# Substitutions in an antibody Fv directed at RaiA

This site on RaiA, a ribosome-associated translation inhibitor from Nitrospirales, poses a mixed chemical problem. A binder must cover small nonpolar patches on a helix and a strand while providing partners for nearby charges and exposed backbone. All structures and outcomes here are model predictions, and experiments might show something different.

Target: MDEQSLDVKIESRNVGMTPRWKAEIGRRTEALQTDTIRIIHARVTLTKNAHHKKGADNAEALVVVTLPRRRTVTARKESKTFEEAIRSAFQAIEHELEKIEEKRLARNAKAIAKKTEKAMLLTAV

Starting Fv: VH: EVQLVQSGAEVKKPGASVKVSCKASGYTSSSDFVYWVRQAPGQGLEWIGEIFTYNGKTNFNEKFKSRATLTVDTSTSTAYLELSSLRSEDTAVYYCARYSDEVYWGQGTLVTVSS VL: DIQMTQSPSSLSASVGDRVTITCKASQNIDSNLAWFQQKPGKAPKGLIYSASVLQSGVPSRFSGSGSGTDFTLTISSLQPEDFATYYCQQELTVPYTFGQGTKVEIK

Folding the sequences together gives this model.
């Protein structure tokens, strides 16, 4: 029960939090989980940045995802709209999670190959 | 398509509590908000509060915060609104709603508070 | 809390009329405004969100405009099925308050 429970925190700074953004964030966060990818925590922060650029992309979405064993994956995107910033940040997280899974599969394949080679050596007489 | 089906009408006396259910059918996300709105007879819509189904966190209209409780049973895809210390002014149709690319509303639950 | 004030509270109109309903927010909500239609005995139905974006399946005779504090819902040519009560709702921050409603009646 608790191991499969995803803790999601959604917050905003210098901007409101609309029902549609909340719904999209929730849906996209749940979609990050797969049979092989387990997420323990997700924090999504929407920030309106006006300080550094006039007329620039000032809608920021920060997505921080915590995996087992204290590993984190972070994406920060700025765009002209919060809808686009959210979409871009989650796509970046998805891409990073795919890379992590690819590396895990490659390590497992190497480990299996080493065990098989060792077993063959032990049985060769 | 999401469908929201609410529990049936209720008649309560002042001082009692009522618990209204809202069951989602069709695809539902466990990472979603359920909103509660009420409408007194002949009156407008009044936002009560929301619950994030994933972690149970709530936000309320201050008017209801001391008397309203929102809960979710994720195993049955059902959200609940409980309103305590009922008064005649609480007589209303109570709606649940969920957002996605559209807004989905339950059919409403009439709660009548009378002596 | 952000107060939402609609005007008029009611209006009478004929089929084919152009109907305009306004909604004013007590503070800047950017474009975070939704419009809902409600018929007697029915749940509300979403029409417009983000001030001007029509929800799927909503006829093109409905349009929304405005930003900041002043918003307008327009029905370009009123149809028999459009006689209903219309509500605006600010969607910027909780509590997501509604306007008091505008009842559109047959003249």
């Amino acid at each position: 029960m608790d191991e499969q429970s995803l803790d999601v925190k959604i917050e905003s700074r210098n901007v409101g939090m609309t029902p549609r953004w909340k719904a999209e964030i929730g849906r996209r966060t749940e979609a990050l989980q797969t049979d092989t990818i387990r997420i323990i925590h997700a924090r999504v922060t929407l920030t309106k940045n006006a300080h550094h650029k006039k007329g620039a992309d000032n809608a920021e979405a920060l997505v921080v995802v915590t995996l087992p064993r204290r590993r984190t994956v972070t994406a920060r995107k700025e765009s002209k709209t919060f809808e686009e910033a959210i979409r871009s940040a989650f796509q970046a997280i998805e891409h990073e999670l795919e890379k992590i899974e690819e590396k895990r599969l490659a390590r497992n394949a190497k480990a299996i190959a080493k065990k098989t080679e060792k077993a063959m050596l032990l049985t060769a007489v | 398509e999401v469908q929201l089906v609410q529990s049936g009408a209720e008649v309560k006396k002042p001082g009692a509590s009522v618990k209204v259910s809202c069951k989602a059918s069709g695809y539902t996300s466990s990472s979603d908000f359920v909103y509660w709105v009420r409408q007194a007879p002949g009156q407008g819509l009044e936002w009560i509060g929301e619950i994030f189904t994933y972690n149970g966190k709530t936000n309320f209209n201050e008017k209801f915060k001391s008397r309203a409780t929102l809960t979710v049973d994720t195993s049955t895809s059902t959200a609940y609104l409980e309103l305590s210390s009922l008064r005649s002014e609480d007589t209303a149709v109570y709606y649940c709603a969920r957002y996605s690319d559209e807004v989905y509303w339950g059919q409403g639950t009439l709660v009548t508070v009378s002596s | 809390d952000i107060q939402m004030t609609q005007s008029p509270s009611s209006l009478s109109a004929s089929v084919g009329d152009r109907v305009t309903i306004t909604c004013k927010a007590s503070q800047n909500i950017d474009s975070n405004l939704a419009w809902f239609q409600q018929k007697p005995g029915k749940a509300p139905k979403g029409l417009i969100y983000s001030a001007s974006v029509l929800q799927s399946g909503v006829p093109s005779r409905f349009s929304g405009s405005g930003s900041g504090t002043d918003f307008t819902l327009t029905i370009s040519s009123l149809q028999p099925e459009d006689f209903a009560t219309y509500y605006c709702q600010q969607e910027l921050t909780v509590p997501y308050t509604f306007g008091q409603g505008t009842k559109v009646e047959i003249k």

Numbering is sequential along each chain. Antibody residues are marked HC (heavy chain) or LC (light chain), and unmarked residues belong to the target.

In the starting model, HC Tyr35, HC Tyr99, LC Glu91 and LC Tyr96 surround Pro19. HC Glu50 forms a salt bridge with Lys22, and the second HC binding loop lies against Leu6, Val8 and Ile10.

## Round 1

Proline goes in place of HC Ser100, which grazes Arg20 and Ala23, and aspartate in place of HC Glu102, which grazes Arg20. The pair is predicted to be severely damaging relative to the starting design. The Fv cannot be placed reliably on the target, perhaps because proline restricts the loop backbone and removes an amide hydrogen.

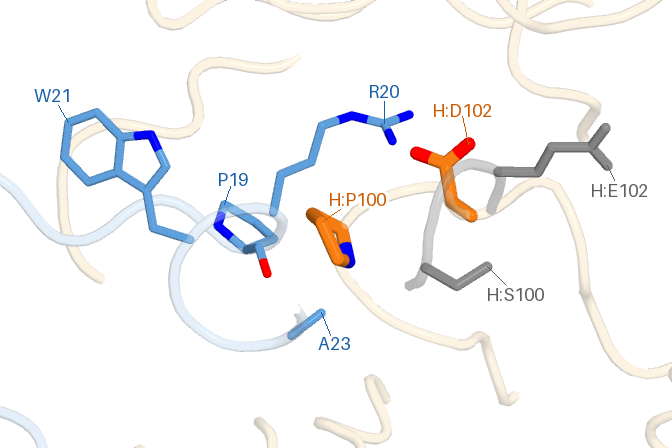
Proline and aspartate (orange) in place of HC Ser100 and HC Glu102 (gray), overlaid on the earlier pose, with target Pro19, Arg20, Trp21 and Ala23 in blue. Dashes in these pictures mark polar contacts in a single prediction; the discussion ignores those that don't recur across predictions.

## Round 2

Threonine goes in place of HC Ser31, which rests against Gly26, and aspartate again in place of HC Glu102, near Arg20. This variant is predicted to bind more tightly and becomes the best design so far.

HC Thr31 keeps the Gly26 contact, hydrogen-bonds to its backbone and reaches Val8, while HC Asp102 remains peripheral. Threonine's extra methyl group plausibly improves the fit, although neither substitution is tested alone. The acceptance of aspartate here points to proline as the problem in round 1.

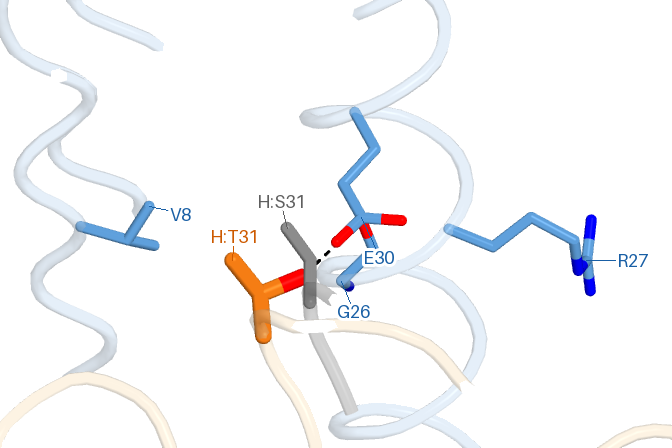
Threonine in place of HC Ser31, with Val8, Gly26, Arg27 and Glu30.

## Round 3

This round puts glycine in place of HC Ser29, a hydrogen-bond partner of Glu30, and leucine in place of LC Asn32, which lies against Thr18. The calculation strongly disfavors the result.

The pose shifts, with LC Leu32 contacting Thr18 and Trp21 and HC Gly29 hardly meeting Glu30. The added nonpolar contact apparently does not offset the lost hydrogen bond or the displacement.

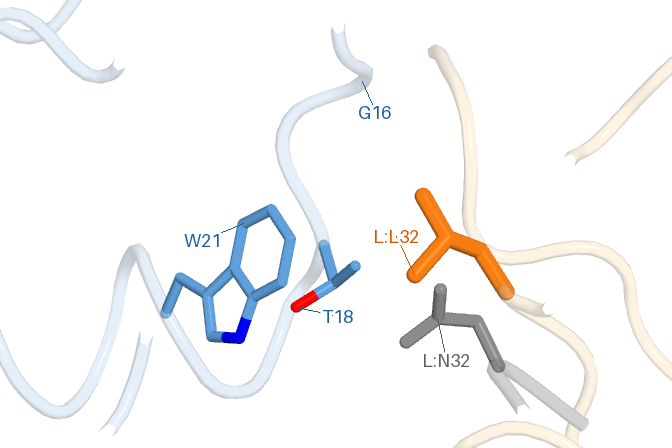
Leucine in place of LC Asn32, with Gly16, Thr18 and Trp21.

## Round 4

Asparagine is tried in place of LC Gln55, which hydrogen-bonds to Arg20, with glutamine in place of LC Thr93, which skims Gly16. The variant is predicted to bind more weakly.

The hydrogen bond disappears, probably because asparagine is one methylene shorter. HC Tyr99 also loses contact with Arg20, and LC Gln93 finds no lasting partner on the target.

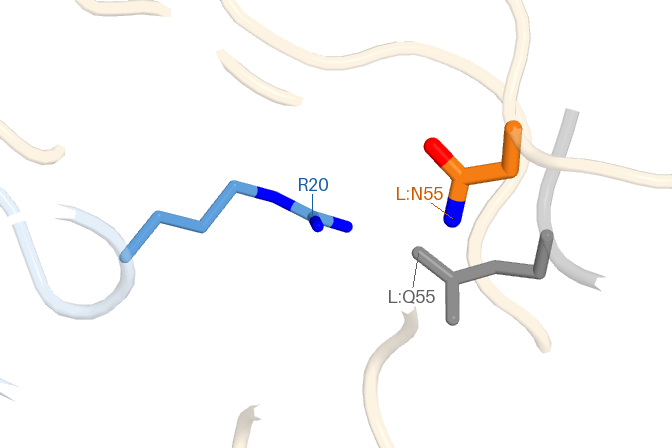
Asparagine in place of LC Gln55, with Arg20.

## Round 5

The substitutions are tyrosine in place of HC Ser29, the partner of Glu30, and leucine in place of LC Tyr49, a framework residue lying against Arg20. The design is far inferior by the score and has no dependable bound structure. Tyrosine may be too large to reproduce serine's hydrogen bond, and leucine lacks the aromatic face that suits arginine.

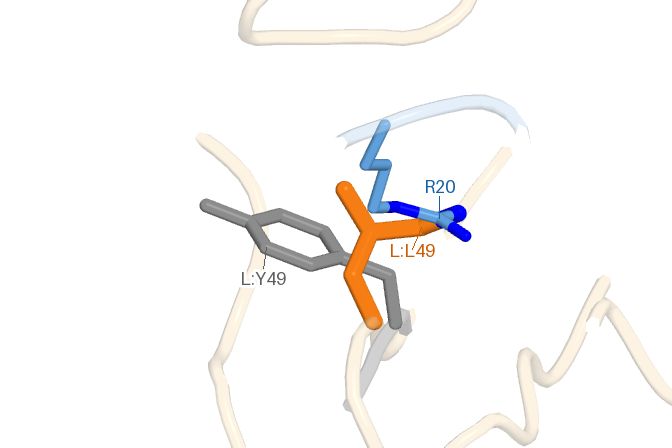
Leucine in place of LC Tyr49, with Arg20.

## Round 6

Serine goes in place of HC Tyr27, which brushes Arg27, and leucine in place of HC Phe33, which rests on Lys22. Predicted binding is much weaker, and the orientation of the Fv becomes uncertain. Removing these rings may uncover the hydrocarbon stem of Lys22 or loosen the first HC binding loop.

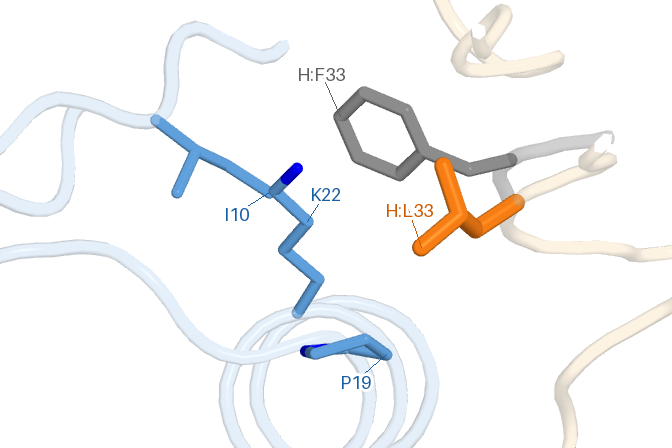
Leucine in place of HC Phe33, overlaid on the earlier pose, with Ile10, Pro19 and Lys22.

## Round 7

Serine returns in place of HC Thr31, which engages Val8 and Gly26, and tyrosine goes in place of LC Glu91, which contacts Pro19. The combination is heavily disfavored by the calculation, and no reliable complex emerges. Since the starting design docks with HC Ser31, crowding of Pro19 by the new ring is the likelier cause.

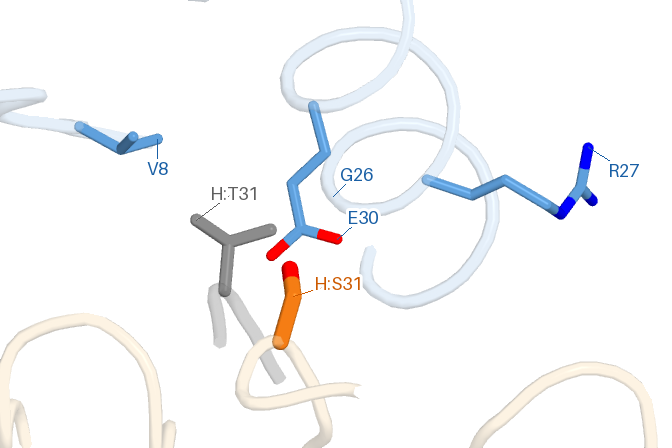
Serine in place of HC Thr31, overlaid on the earlier pose, with Val8, Gly26, Arg27 and Glu30.

## Round 8

This variant has serine in place of HC Tyr35, which flanks Pro19, and asparagine in place of HC Asp102, which only skirts Arg20. The change is predicted to be highly damaging, with no well-defined binding mode. Serine probably leaves a gap beside Pro19, and losing a negative charge near Arg20 may add to the cost.

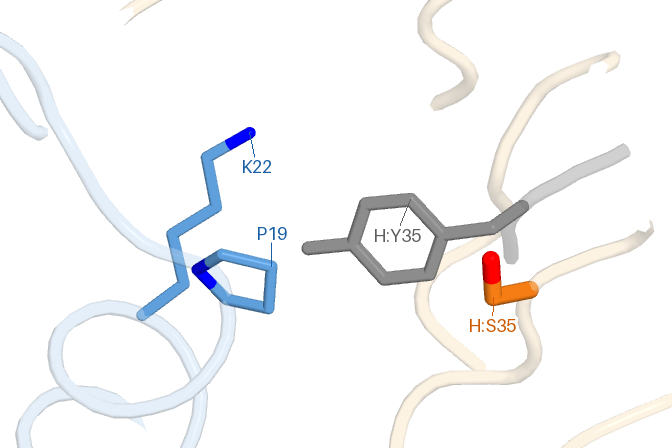
Serine in place of HC Tyr35, with Pro19 and Lys22.

## Round 9

Asparagine goes in place of HC Tyr54, and leucine in place of LC Tyr96. The HC tyrosine lies along Gln4, Leu6 and Asp7, bonding to the backbone of the last two. The LC tyrosine contacts Pro19 and hydrogen-bonds to Lys22 and the Met17 backbone.

The variant is predicted to bind far more weakly. Its contacts cannot be assigned, but a leucine side chain cannot supply either hydrogen bond of LC Tyr96, which may contribute.

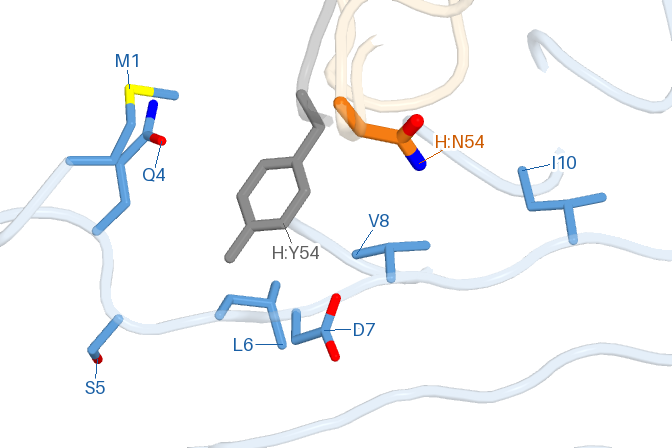
Asparagine in place of HC Tyr54, overlaid on the earlier pose, with Gln4, Leu6, Asp7 and Val8.

## Round 10

Tyrosine in place of HC Ser29, which bonds to Glu30, is now paired with glycine in place of LC Glu91, which borders Pro19. By the score, this design is greatly inferior, and its placement is unresolved. Glycine may open a cavity, but HC Tyr29 also appears in round 5 and could itself be responsible.

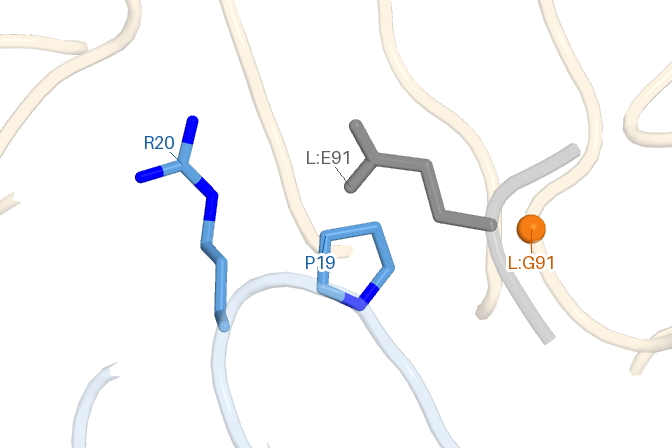
Glycine in place of LC Glu91, overlaid on the earlier pose, with Pro19 and Arg20.

## Round 11

Leucine is introduced in place of HC Phe52, which covers Val8, and isoleucine in place of HC Tyr99, which spans Pro19 and Arg20. The calculation sharply disfavors the pair and yields no trustworthy pose. Branched aliphatic side chains may be unable to cover the same surfaces as the broad rings.

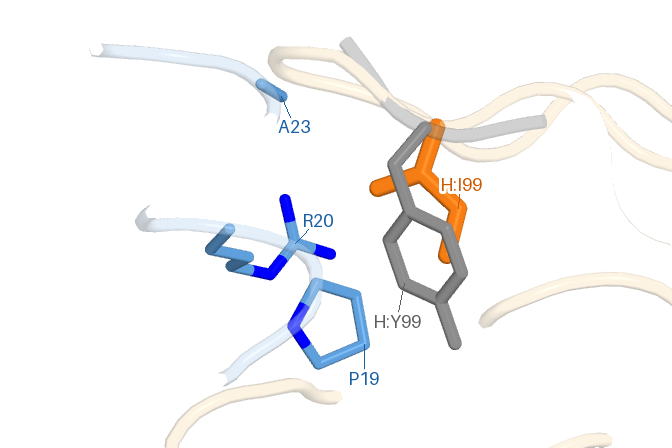
Isoleucine in place of HC Tyr99, with Pro19, Arg20 and Ala23.

## Round 12

Phenylalanine goes in place of HC Tyr27, in marginal contact with Arg27, and histidine in place of LC Tyr96, which engages Met17, Pro19 and Lys22. These substitutions are predicted to be very damaging, leaving the bound arrangement uncertain. Histidine may be too short to replace tyrosine's hydrogen bonds, although a role for the HC Tyr27 hydroxyl is not excluded.

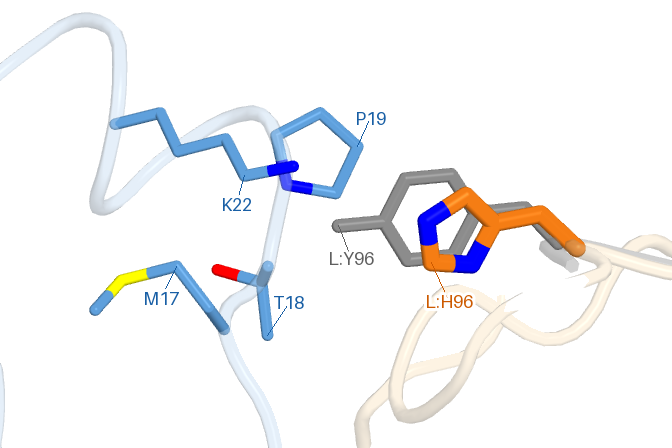
Histidine in place of LC Tyr96, overlaid on the earlier pose, with Met17, Thr18, Pro19 and Lys22.

## Round 13

Leucine goes in place of HC Thr31, which contacts Val8 and bonds to the Gly26 backbone, and asparagine in place of HC Tyr54, which lies along Gln4, Leu6 and Asp7. The pair is predicted to be advantageous, and this variant, which retains HC Asp102, becomes the best design so far.

HC Leu31 gives up the hydrogen bond but covers Val8, Gly26, Thr29 and Glu30. HC Asn54 contacts Val8 and hydrogen-bonds to the backbone of Leu6 and Val8. Elsewhere, LC Glu91 gains a salt bridge with Arg20, and HC Ser30 loses its backbone hydrogen bond to Glu30.

Leucine probably fills the space over Gly26, which has no side chain, while an amide suits exposed backbone. Their contributions cannot be separated, but the result suggests that LC Leu96 is the main liability in round 9.

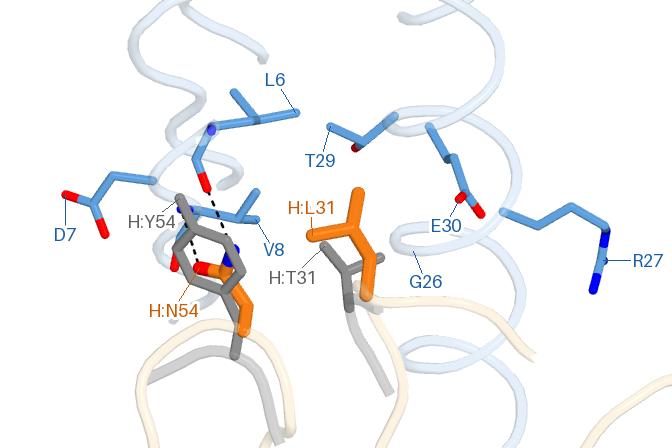
Leucine in place of HC Thr31 and asparagine in place of HC Tyr54, with Leu6, Val8, Gly26, Thr29 and Glu30.

## Round 14

This round tries leucine in place of HC Phe52, now covering Val8 and Ile10, and aspartate in place of LC Ala34, at the fringe of Arg20. Much weaker binding is predicted, without a settled pose. Leucine may cover the strand poorly, as suspected in round 11, or the new carboxylate may be costly to bury despite the nearby arginine.

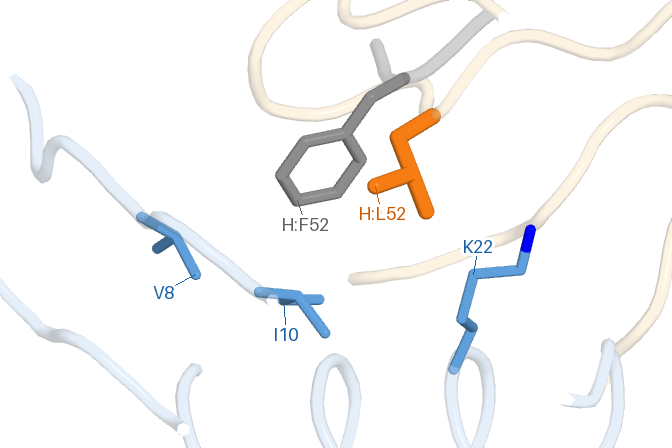
Leucine in place of HC Phe52, overlaid on the earlier pose, with Val8, Ile10 and Lys22.

## Round 15

Tyrosine goes in place of HC Phe52, over Val8 and Ile10, and tryptophan in place of HC Tyr99, against Pro19 and Arg20. The variant is far inferior by the score.

HC Trp99 keeps the same partners, while HC Tyr52 retains Ile10, leaves Val8, and contacts and hydrogen-bonds to Lys22. HC Leu31 trades Thr29 and Glu30 for Ile10, and HC Asn54 loses its bond to Leu6. HC Ser30 gains contact with Leu6 and a backbone hydrogen bond to Glu30. The larger rings may disturb their neighbors, but these mixed changes do not clearly explain so large a loss.

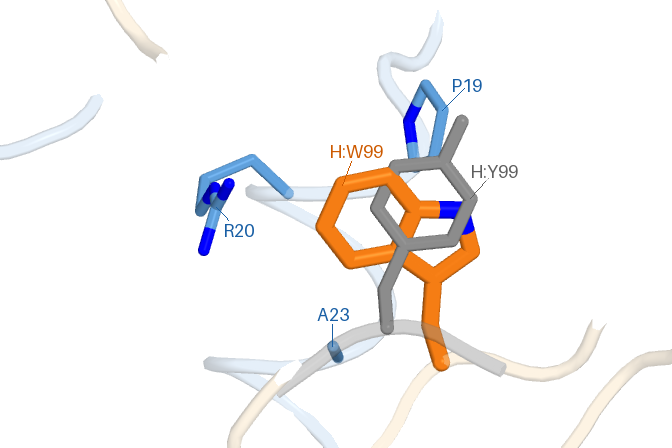
Tryptophan in place of HC Tyr99, with Pro19, Arg20 and Ala23.

## Round 16

Aspartate goes in place of HC Asn55, which bonds to the Val8 backbone, and histidine in place of LC Glu91, which contacts Pro19 and pairs with Arg20. The design is strongly disfavored by the calculation, and its interface cannot be modelled with confidence. Loss of asparagine's hydrogen-bond donor, glutamate's charge, or both could account for this.

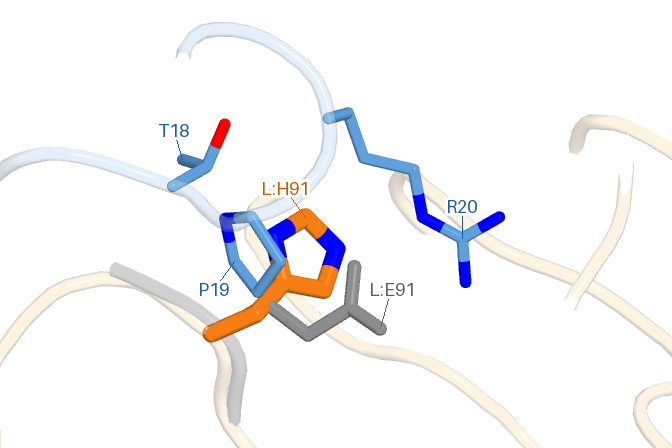
Histidine in place of LC Glu91, overlaid on the earlier pose, with Thr18, Pro19 and Arg20.

## The resulting design

The round 13 design is the best overall and is predicted to bind far more tightly than the starting Fv. It carries leucine in place of HC Ser31, asparagine in place of HC Tyr54 and aspartate in place of HC Glu102, and its interface is modelled with confidence.

Final Fv: VH: EVQLVQSGAEVKKPGASVKVSCKASGYTSSLDFVYWVRQAPGQGLEWIGEIFTNNGKTNFNEKFKSRATLTVDTSTSTAYLELSSLRSEDTAVYYCARYSDDVYWGQGTLVTVSS VL: DIQMTQSPSSLSASVGDRVTITCKASQNIDSNLAWFQQKPGKAPKGLIYSASVLQSGVPSRFSGSGSGTDFTLTISSLQPEDFATYYCQQELTVPYTFGQGTKVEIK

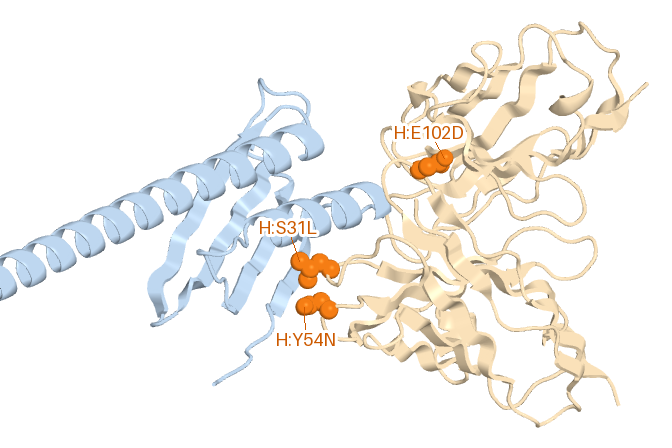
The final complex, with RaiA in pale blue, the Fv in pale orange and the side chains that differ from the start as orange spheres.

## What the predictions favor

Because substitutions come in pairs, preferences at single positions are inferences. At the center of the site, the predictions favor enclosing Pro19 with HC Tyr35, HC Tyr99, LC Glu91 and LC Tyr96, the last also bonding to Met17 and Lys22. Each neighboring positive charge is best met by aromatic and polar partners together: HC Phe33 and HC Glu50 for Lys22, and LC Tyr49, LC Gln55 and LC Glu91 for Arg20. Farther out, LC Leu92 pairs with the Met17 backbone and LC Asp30 with Lys48.

Across the strand and helix, they favor leucine at HC position 31 over Gly26, phenylalanine at HC 52 over Val8 and Ile10, amides at HC 54 and 55 for exposed backbone, and a small hydroxyl side chain at HC 29 for Glu30. They disfavor designs that shrink or enlarge the side chains around Pro19, exchange the central aromatic rings for aliphatic groups, shorten or neutralize the polar partners of Arg20, or put proline at HC position 100.